User: The target is a thioredoxin-like fold domain-containing protein from Geomicrobium.

Target sequence: MIAELSEQQFNEYERGYVLVVSPFCYTCQIAERFVYEASKVCGIEGSVYKINLQLTKHVAEKEQIMSVPTLLYKDGEHRERLVTMKSVLNVVHWMSAREEEH

Starting antibody Fv, numbered sequentially along each chain: VH: QVQLKESGPGLVQPSQTLSLTCTVSGFSPYYYRDNWVRQATGRGLEWMGGVSVIGRTSYNSALKSRLTITRDTSKSQVFLKMHSLQSEDTATYYCARYSLDVDSPFIGMAAWGQGTTVTVSS VL: DIQMTQSPASLSASLGETVTIECRASEDVGDDLAWYQQKPGKSPQLLIYNADNLHTGVPSRFSGSGSGTQYSLKINSLQSEDVASYFCQHQKNSKYTFGGGTKLELK

This is the structural model for those sequences.
Amino acid sequence: MIAELSEQQFNEYERGYVLVVSPFCYTCQIAERFVYEASKVCGIEGSVYKINLQLTKHVAEKEQIMSVPTLLYKDGEHRERLVTMKSVLNVVHWMSAREEEH
Amino acid sequence: QVQLKESGPGLVQPSQTLSLTCTVSGFSPYYYRDNWVRQATGRGLEWMGGVSVIGRTSYNSALKSRLTITRDTSKSQVFLKMHSLQSEDTATYYCARYSLDVDSPFIGMAAWGQGTTVTVSS
Amino acid sequence: DIQMTQSPASLSASLGETVTIECRASEDVGDDLAWYQQKPGKSPQLLIYNADNLHTGVPSRFSGSGSGTQYSLKINSLQSEDVASYFCQHQKNSKYTFGGGTKLELK
């Protein structure tokens, strides 16, 4: 569904979206579906990835990830995040705003 | 219910540019992706390209070099321009909306126009 | 682009029979697969989305199955109104490629 990045690939990923998830997280599975479907409707599937927090411990520390799921937007050093993903529409609106501003 | 209707010329000459308009009316969800699909007589469906809710386009690789899809959201219209027409471009052209069902997070091309037939004279 | 291969290209069956149409993708398309019905002279209509979900109003005699690169559409107890062409479609990477189609006729 959504492709997973390694820690190195996350560090090299310059601009786009990263869904931060953990294994055995039911709400992460729901969020992944919302983010995936939103990316298809927006036409930005190639700009959306995920990371497994258990395999990317330095990312969690450096990015100050306090909860999962978290949808992170990266643009160089710029960061924005969405921690409440209630629906596909909620994610579409959030992604659309990022695409218009950046 | 969302309704789509294609309009454009019925007959065009080779090497000319095709211009089609898809007009969308009726109630529609916030999130969708509009597409152009064509079908030559007695042939299958060929996806040509589409435009997302935020204006991102994608194209069939075989057509990309001569195809441009644009939109005017204020008029609820989607446009197709295709250059360098040849006889093999004779087909029925459909617009179709790829959207989520209100009650389901599932996505498909659930709304189609009736199609407009374009003949490229030889 | 991902290629979609449908089989058979044409099919004749009797009322009440069960028929199966196959669709193969050149690479893994996940659950991003749909089926469409096109009756003669009409626009296509969505039957199945995400491989196995029935679109609203589609009779329960239709079902979809499969995963990865191999998918099937099944029609149980064929009815006369099922005479149509059927198309699979992948929906991966912002592209929406159709299979070549299967024309279904009554014997």
């Amino acid at each position: 569904m959504i492709a997973e990045l390694s820690e190195q690939q996350f560090n090299e990923y310059e601009r786009g979206y990263v869904l931060v998830v953990s294994p055995f997280c039911y709400t992460c599975q729901i969020a992944e579906r919302f983010v995936y479907e939103a990316s298809k409707v927006c036409g930005i599937e190639g700009s959306v990835y995920k990371i497994n927090l258990q395999l990317t411990k330095h990312v969690a520390e450096k990015e100050q990830i306090m909860s999962v799921p978290t949808l992170l937007y990266k643009d160089g050093e710029h960061r924005e995040r969405l921690v409440t993903m209630k629906s596909v529409l909620n994610v579409v609106h959030w992604m659309s705003a990022r695409e218009e501003e950046h | 219910q969302v309704q789509l209707k294609e309009s454009g010329p019925g007959l065009v000459q080779p090497s000319q540019t095709l211009s089609l308009t898809c007009t969308v009316s009726g109630f529609s969800p916030y999130y969708y992706r509009d597409n152009w699909v064509r079908q030559a007589t007695g042939r299958g469906l060929e996806w040509m390209g589409g435009v997302s809710v935020i204006g991102r386009t994608s194209y069939n690789s075989a057509l990309k070099s001569r195809l441009t899809i644009t939109r005017d959201t204020s008029k609820s219209q989607v446009f197709l321009k295709m250059h360098s027409l040849q006889s093999e471009d004779t087909a029925t052209y459909y617009c179709a909306r790829y959207s989520l069902d209100v009650d389901s997070p599932f996505i498909g091309m659930a709304a189609w126009g009736q199609g407009t037939t374009v003949t490229v004279s030889s | 682009d991902i290629q979609m291969t449908q089989s058979p290209a044409s099919l004749s069956a009797s009322l009440g029979e069960t028929v199966t149409i196959e669709c193969r993708a050149s690479e893994d398309v996940g659950d991003d697969l749909a089926w469409y019905q096109q009756k003669p002279g009409k626009s296509p209509q969505l039957l199945i989305y995400n491989a196995d979900n029935l679109h609203t109003g589609v009779p329960s005699r239709f079902s979809g199955s499969g995963s990865g690169t191999q998918y099937s559409l099944k029609i149980n107890s064929l009815q006369s109104e099922d005479v149509a062409s059927y198309f699979c479609q992948h929906q991966k990477n912002s592209k929406y490629t159709f299979g070549g189609g299967t024309k279904l006729e009554l014997k």

Model: All structures and binding effects here come from computation, not measurement.

User: Is binding lost with VH I107V plus VL K92R?

Model: No, a gain is predicted, and this mutant becomes the parent. Neither residue at VH 107, in CDR-H3, holds a steady contact, while VL Arg92 grazes target Tyr36, which the lysine does not. Elsewhere, VH Tyr31 gains a hydrogen bond to target His93. Neither replacement can be credited alone.

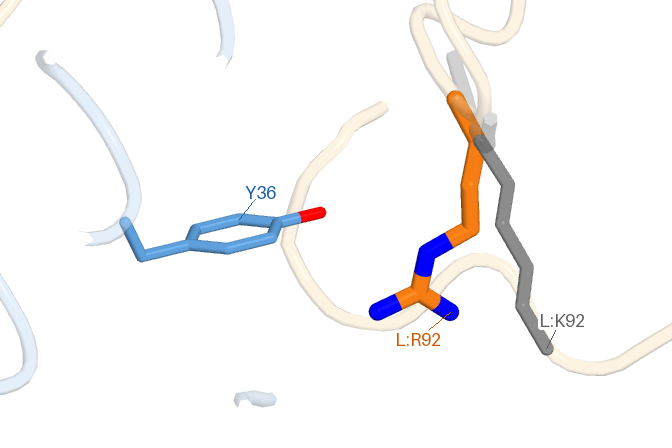
VL K92R beside target Tyr36, with the old side chain gray, the new one orange and target residues blue. Only one of the repeated predictions is pictured each time, with dashes for its possible hydrogen bonds; the text goes by what most predictions agree on, which may be fewer bonds.

User: How do VL G30D and Q91T together affect binding?

Model: Decline, as predicted, so the parent stays. VL Asp30 newly brushes target Met1, and VL Thr91 hydrogen-bonds to target Lys40, which the glutamine only skims. However, VL Asp31 loses its salt bridge to target Arg33, which may outweigh those gains.

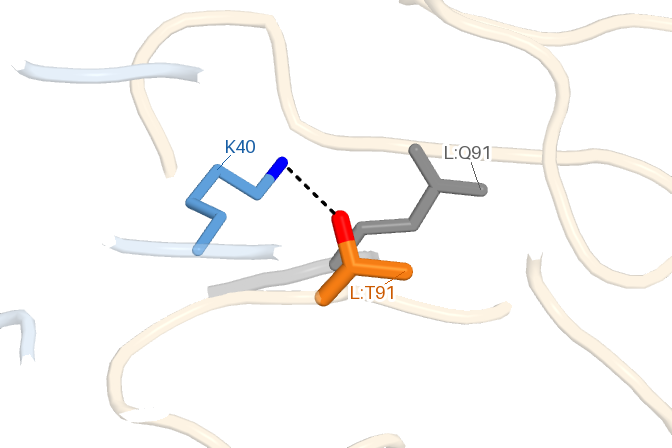
VL Q91T with target Lys40.

User: Is the VH Y98L mutant a weaker or stronger partner?

Model: Apparently neither, in the model, and it is not kept. The tyrosine rests against target Val41, whereas the shorter leucine has no stable contact, so that packing seems dispensable.

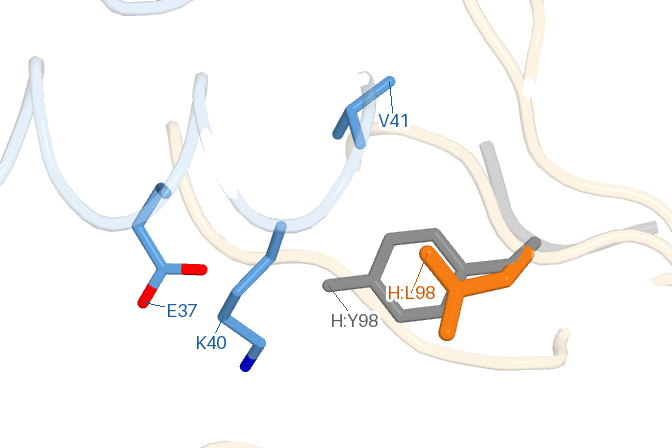
VH Y98L with target Glu37, Lys40 and Val41.

User: Explain what VH V53A does to binding.

Model: It enhances predicted binding and gives a new parent. In CDR-H2, valine packs against target Val41 and Cys42. Alanine retains the Val41 packing and adds a backbone-to-backbone hydrogen bond with it, perhaps because a smaller side chain lets the loop approach the helix. VH Tyr31 also gains a hydrogen bond to target Ser96.

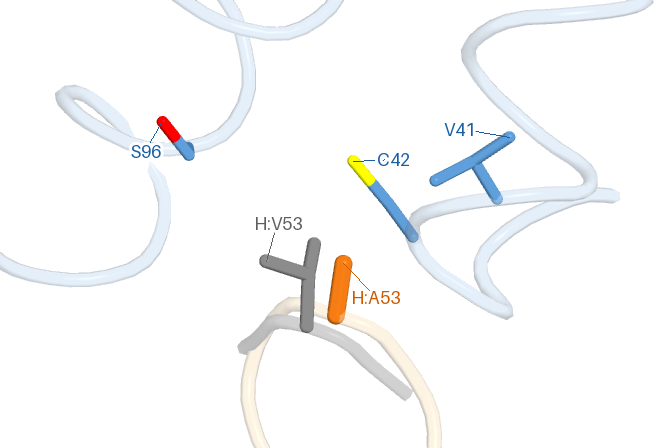
VH V53A with target Val41, Cys42 and Ser96.

User: Is binding lost with VH Y31L plus R33A?

Model: Yes, predicted binding declines sharply, and both are dropped. In CDR-H1, Tyr31 lies against target Leu89, Val92 and His93 and hydrogen-bonds to His93 and Ser96. Leucine still finds hydrophobic partners but has no hydroxyl for those bonds. Alanine forfeits VH Arg33's packing on target Val41 and its bond to the Lys40 backbone. Either loss could be responsible.

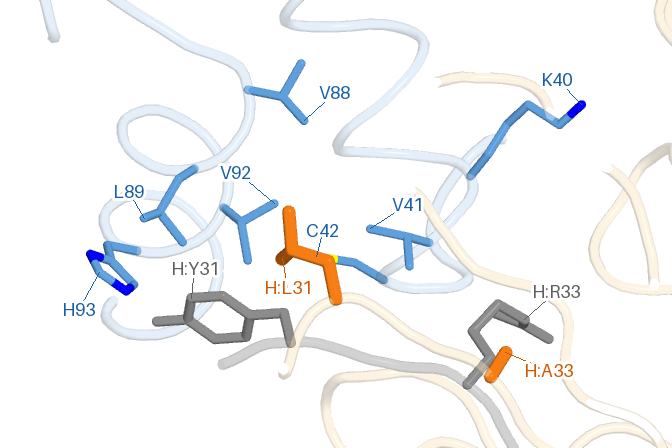
VH Y31L and R33A with target Lys40, Val41, Leu89, Val92 and His93.

User: What verdict describes the effect of VH Y30T with F106Y?

Model: Improvement, by prediction, so both join the parent. VH 30 has no lasting contact either way. VH Phe106 leans on target Glu37 and Lys40, but tyrosine only on Glu37. VL Asp32 now packs against Lys40, while VH Tyr31 loses its bond to target Ser96. These shifts do not clearly explain the gain.

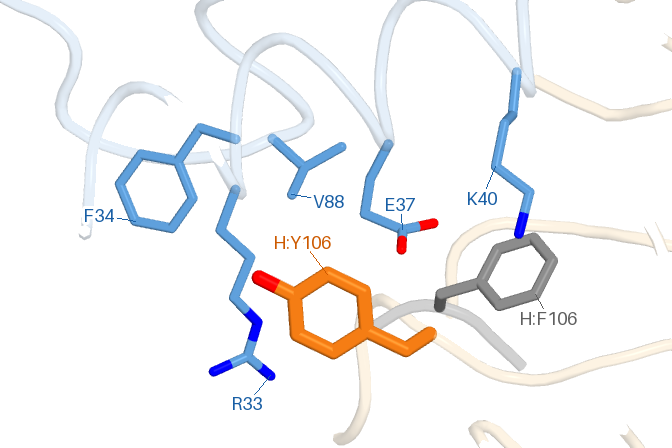
VH F106Y with target Arg33, Phe34, Glu37 and Lys40.

User: Does VH D103G make a weaker or stronger partner?

Model: Neither, the prediction suggests, and the parent stands. This CDR-H3 position makes no steady contact as aspartate or glycine, so its charge seems to contribute little.

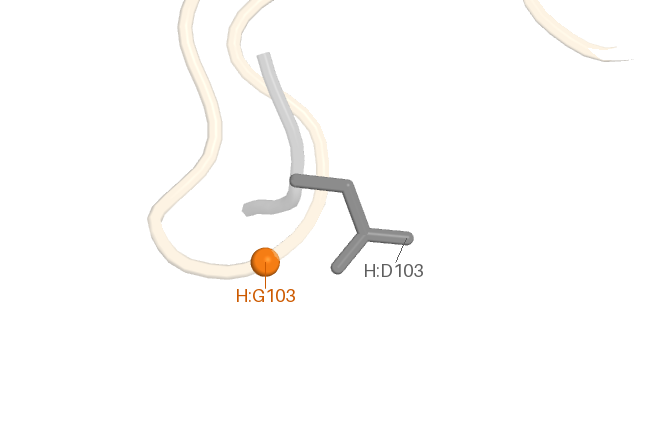
VH D103G, with no target residue close enough to draw.

User: What does VL Y96I do to binding?

Model: It impairs modelled binding and is set aside. The CDR-L3 tyrosine only grazes target Lys40, and isoleucine loses even that. So light a contact hardly explains the decline, though the ring may support neighboring loops.

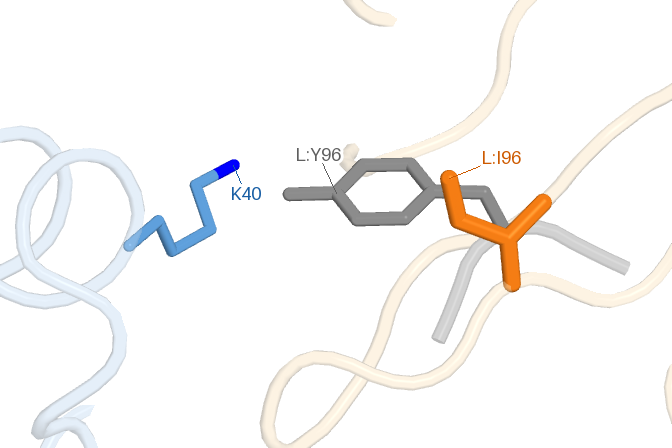
VL Y96I with target Lys40.

User: Is binding lost when VH Y98L comes with G108A?

Model: No, it is predicted to improve, making this the parent. VH 98 gives up faint contacts with target Glu37, Lys40 and Val41, and VH 108 has no steady contact before or after. Nearby, VH Pro105 gains packing on target Phe34, and the VH Val107 backbone bonds to Glu37. VH Arg56 meets target Ile44, although VH Arg33 and Leu100 lose contacts. Alanine may steady CDR-H3, since Y98L alone is neutral, but that comparison uses an earlier parent.

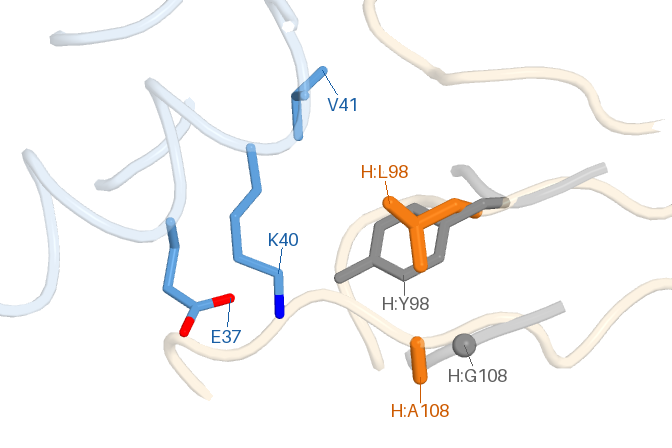
VH Y98L and G108A with target Glu37, Lys40 and Val41.

User: Sum up the effect of VH S52I plus VL N93R.

Model: Decline, a steep predicted one, so neither is kept. VH Ser52 nestles against target Cys42 and hydrogen-bonds to its backbone, while VL Asn93 skims target Glu45. The mutant cannot be placed reliably on the target. Isoleucine lacks the hydroxyl and may crowd the site, but the arginine could also be responsible.

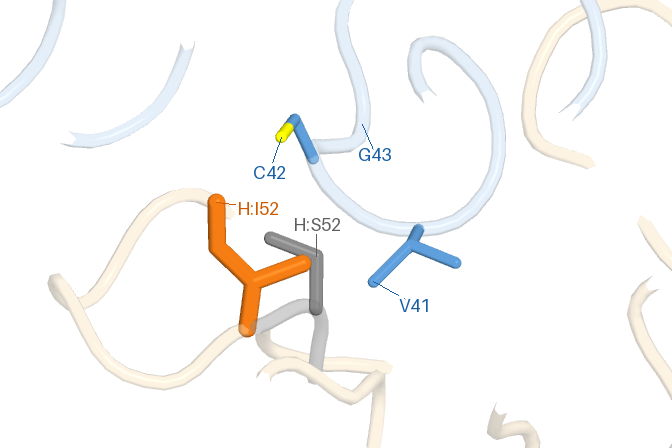
VH S52I with target Val41, Cys42 and Gly43.

User: Is the mutant with VH L100I and VL S94T weaker or stronger?

Model: Apparently neither, as computed, so the parent remains. Isoleucine covers target Val88 and Leu89 just as leucine does. Threonine loses VL Ser94's hydrogen bonds to target Glu45. New interactions may compensate, including a salt bridge from VH Arg33 to Glu45 and a bond from VL Arg92 to target Tyr36.

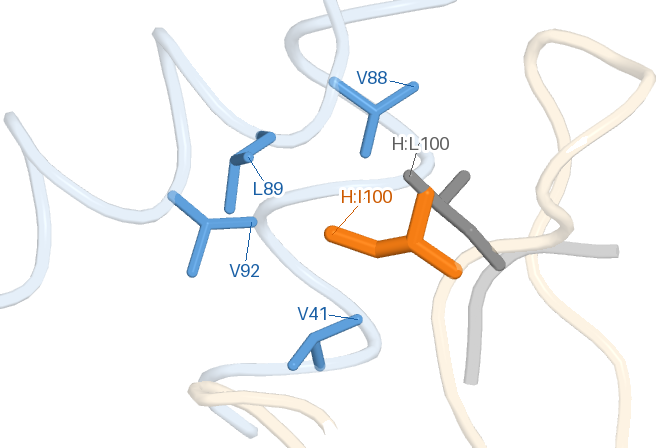
VH L100I with target Val41, Val88, Leu89 and Val92.

User: Explain what VL G30D does alone.

Model: It leaves predicted binding about unchanged and is not adopted. Glycine has no steady contact, while aspartate hydrogen-bonds to the target Met1 backbone, to no evident benefit. This points to VL Q91T as the trouble in the earlier pair, although the parent differs.

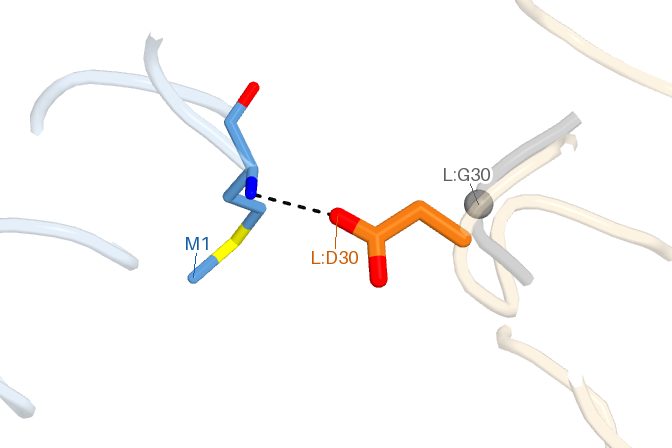
VL G30D with target Met1.

User: Is binding lost with VH Y106K plus VL D32P?

Model: Yes, predicted binding falls drastically, and both are discarded. VH Tyr106 packs against target Arg33 and Glu37. VL Asp32, despite sitting near the like-charged Glu37, hydrogen-bonds to target Tyr36 and forms a salt bridge with Lys40. No trustworthy pose emerges for the mutant. Proline cannot supply those polar interactions and lysine lacks the ring, so either may matter.

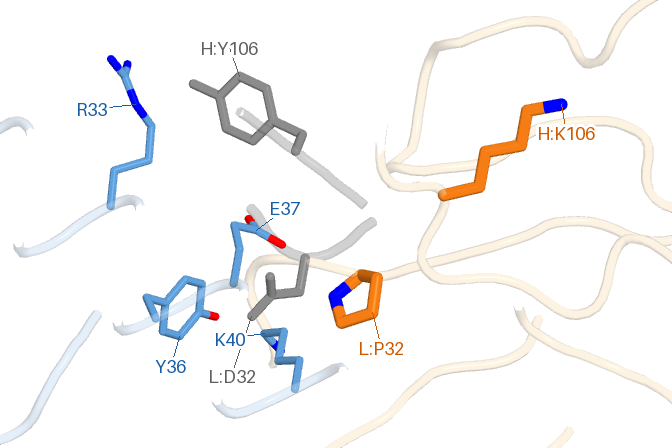
VL D32P and VH Y106K with target Arg33, Tyr36, Glu37 and Lys40.

User: What follows from VH I54F with R56I?

Model: Decline, according to the model, so the parent stays. Phenylalanine keeps VH Ile54's contacts with target Cys42, Ser96 and Glu99 and adds Ile44 and Met95. VH Ile56, however, only brushes the target, losing arginine's Ile44 packing and Glu99 salt bridge. The extra hydrophobic contact may not repay the lost charge pair.

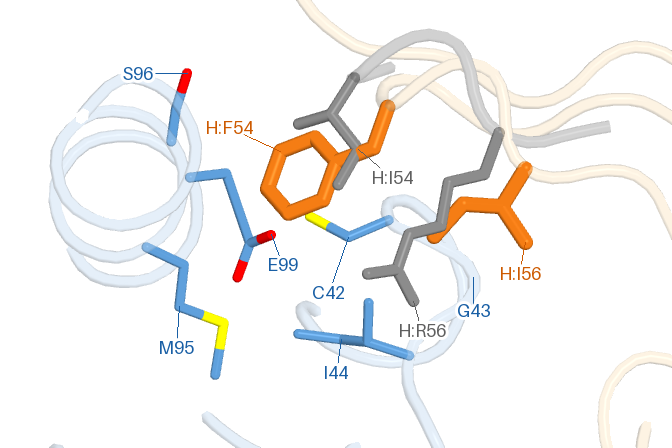
VH I54F and R56I with target Cys42, Ile44, Met95, Ser96 and Glu99.

User: Do VH Y32P and Y106Q give a weaker or stronger partner?

Model: Weaker, the model indicates, and neither carries forward. Proline loses a light touch on target Val41, and glutamine loses the ring's packing on target Arg33 and Glu37. VH Pro105 and Val107 also shed interactions, suggesting a loosened CDR-H3, though proline could disturb CDR-H1 too.

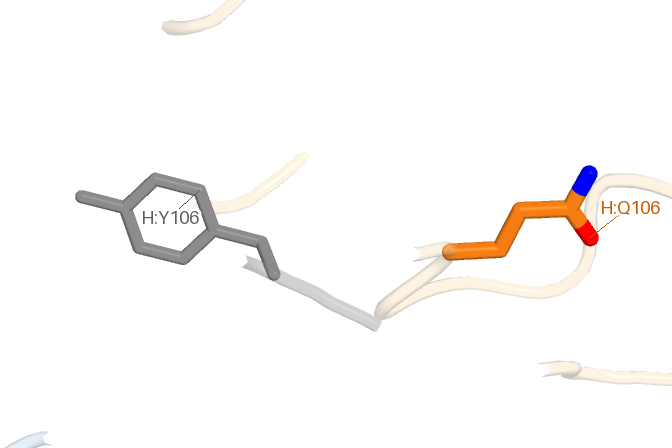
VH Y106Q, with the old binder laid onto the new pose and no target residue close enough to draw.

User: Explain what VH Y106D with VL S94N does to binding.

Model: It severely impairs predicted binding, and the parent stands. VL Asn94 keeps the backbone bond to target Glu45 and meets Gly43, but loses serine's other hydrogen bond. VH Asp106 loses the tyrosine's contacts, and VH Pro105 and Val107 slip off target Phe34 and Glu37. Repulsion between aspartate and Glu37 is plausible, but not isolated here.

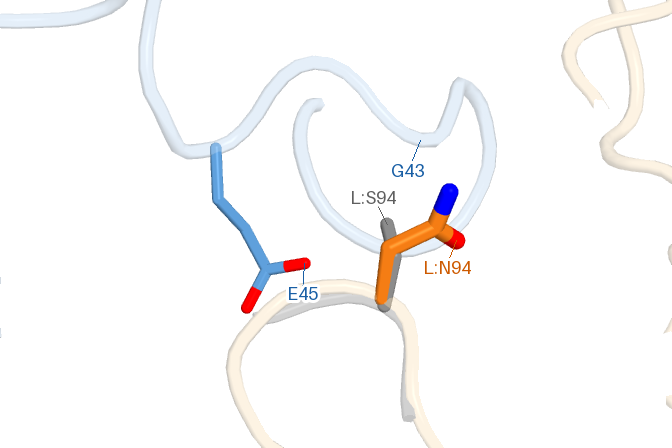
VL S94N with target Gly43 and Glu45.

User: Which design is best overall, and what does this target want?

Model: The best carries VH Y30T, V53A, Y98L, F106Y, I107V and G108A with VL K92R. It has a confidently modelled interface and far better predicted binding than the start.

Its sequence: VH: QVQLKESGPGLVQPSQTLSLTCTVSGFSPTYYRDNWVRQATGRGLEWMGGVSAIGRTSYNSALKSRLTITRDTSKSQVFLKMHSLQSEDTATYYCARLSLDVDSPYVAMAAWGQGTTVTVSS VL: DIQMTQSPASLSASLGETVTIECRASEDVGDDLAWYQQKPGKSPQLLIYNADNLHTGVPSRFSGSGSGTQYSLKINSLQSEDVASYFCQHQRNSKYTFGGGTKLELK

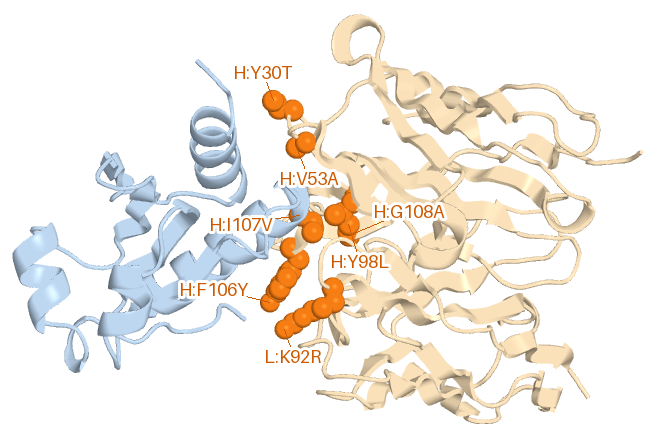
The whole final complex, with the target pale blue, the binder pale orange and side chains that differ from the start as orange spheres.

The predictions favor small residues where CDR-H2 meets target Val41 and Cys42: VH Ser52 and Ala53, both bonding to the target backbone. They favor hydrophobic cover for target Val88, Leu89 and Val92, from leucine or isoleucine at VH 100 and from VH Tyr31, which also bonds to His93. In CDR-H3, an aromatic ring at VH 106 suits target Arg33 and Glu37, flanked by VH Pro105 and Val107.

Polar partners complete the interface: VL Asp32 and Gln91 for target Lys40, VL Ser94 for Glu45, and VH Arg56 for Glu99, with VH Ile54 packing alongside.

Avoid removing the ring at VL 96. Be wary also of bulk at VH 52, losing the rings at VH 31 or 106, and removing the charges at VH 33, VH 56 or VL 32, although those warnings come from paired replacements. An added contact alone does not ensure better predicted binding.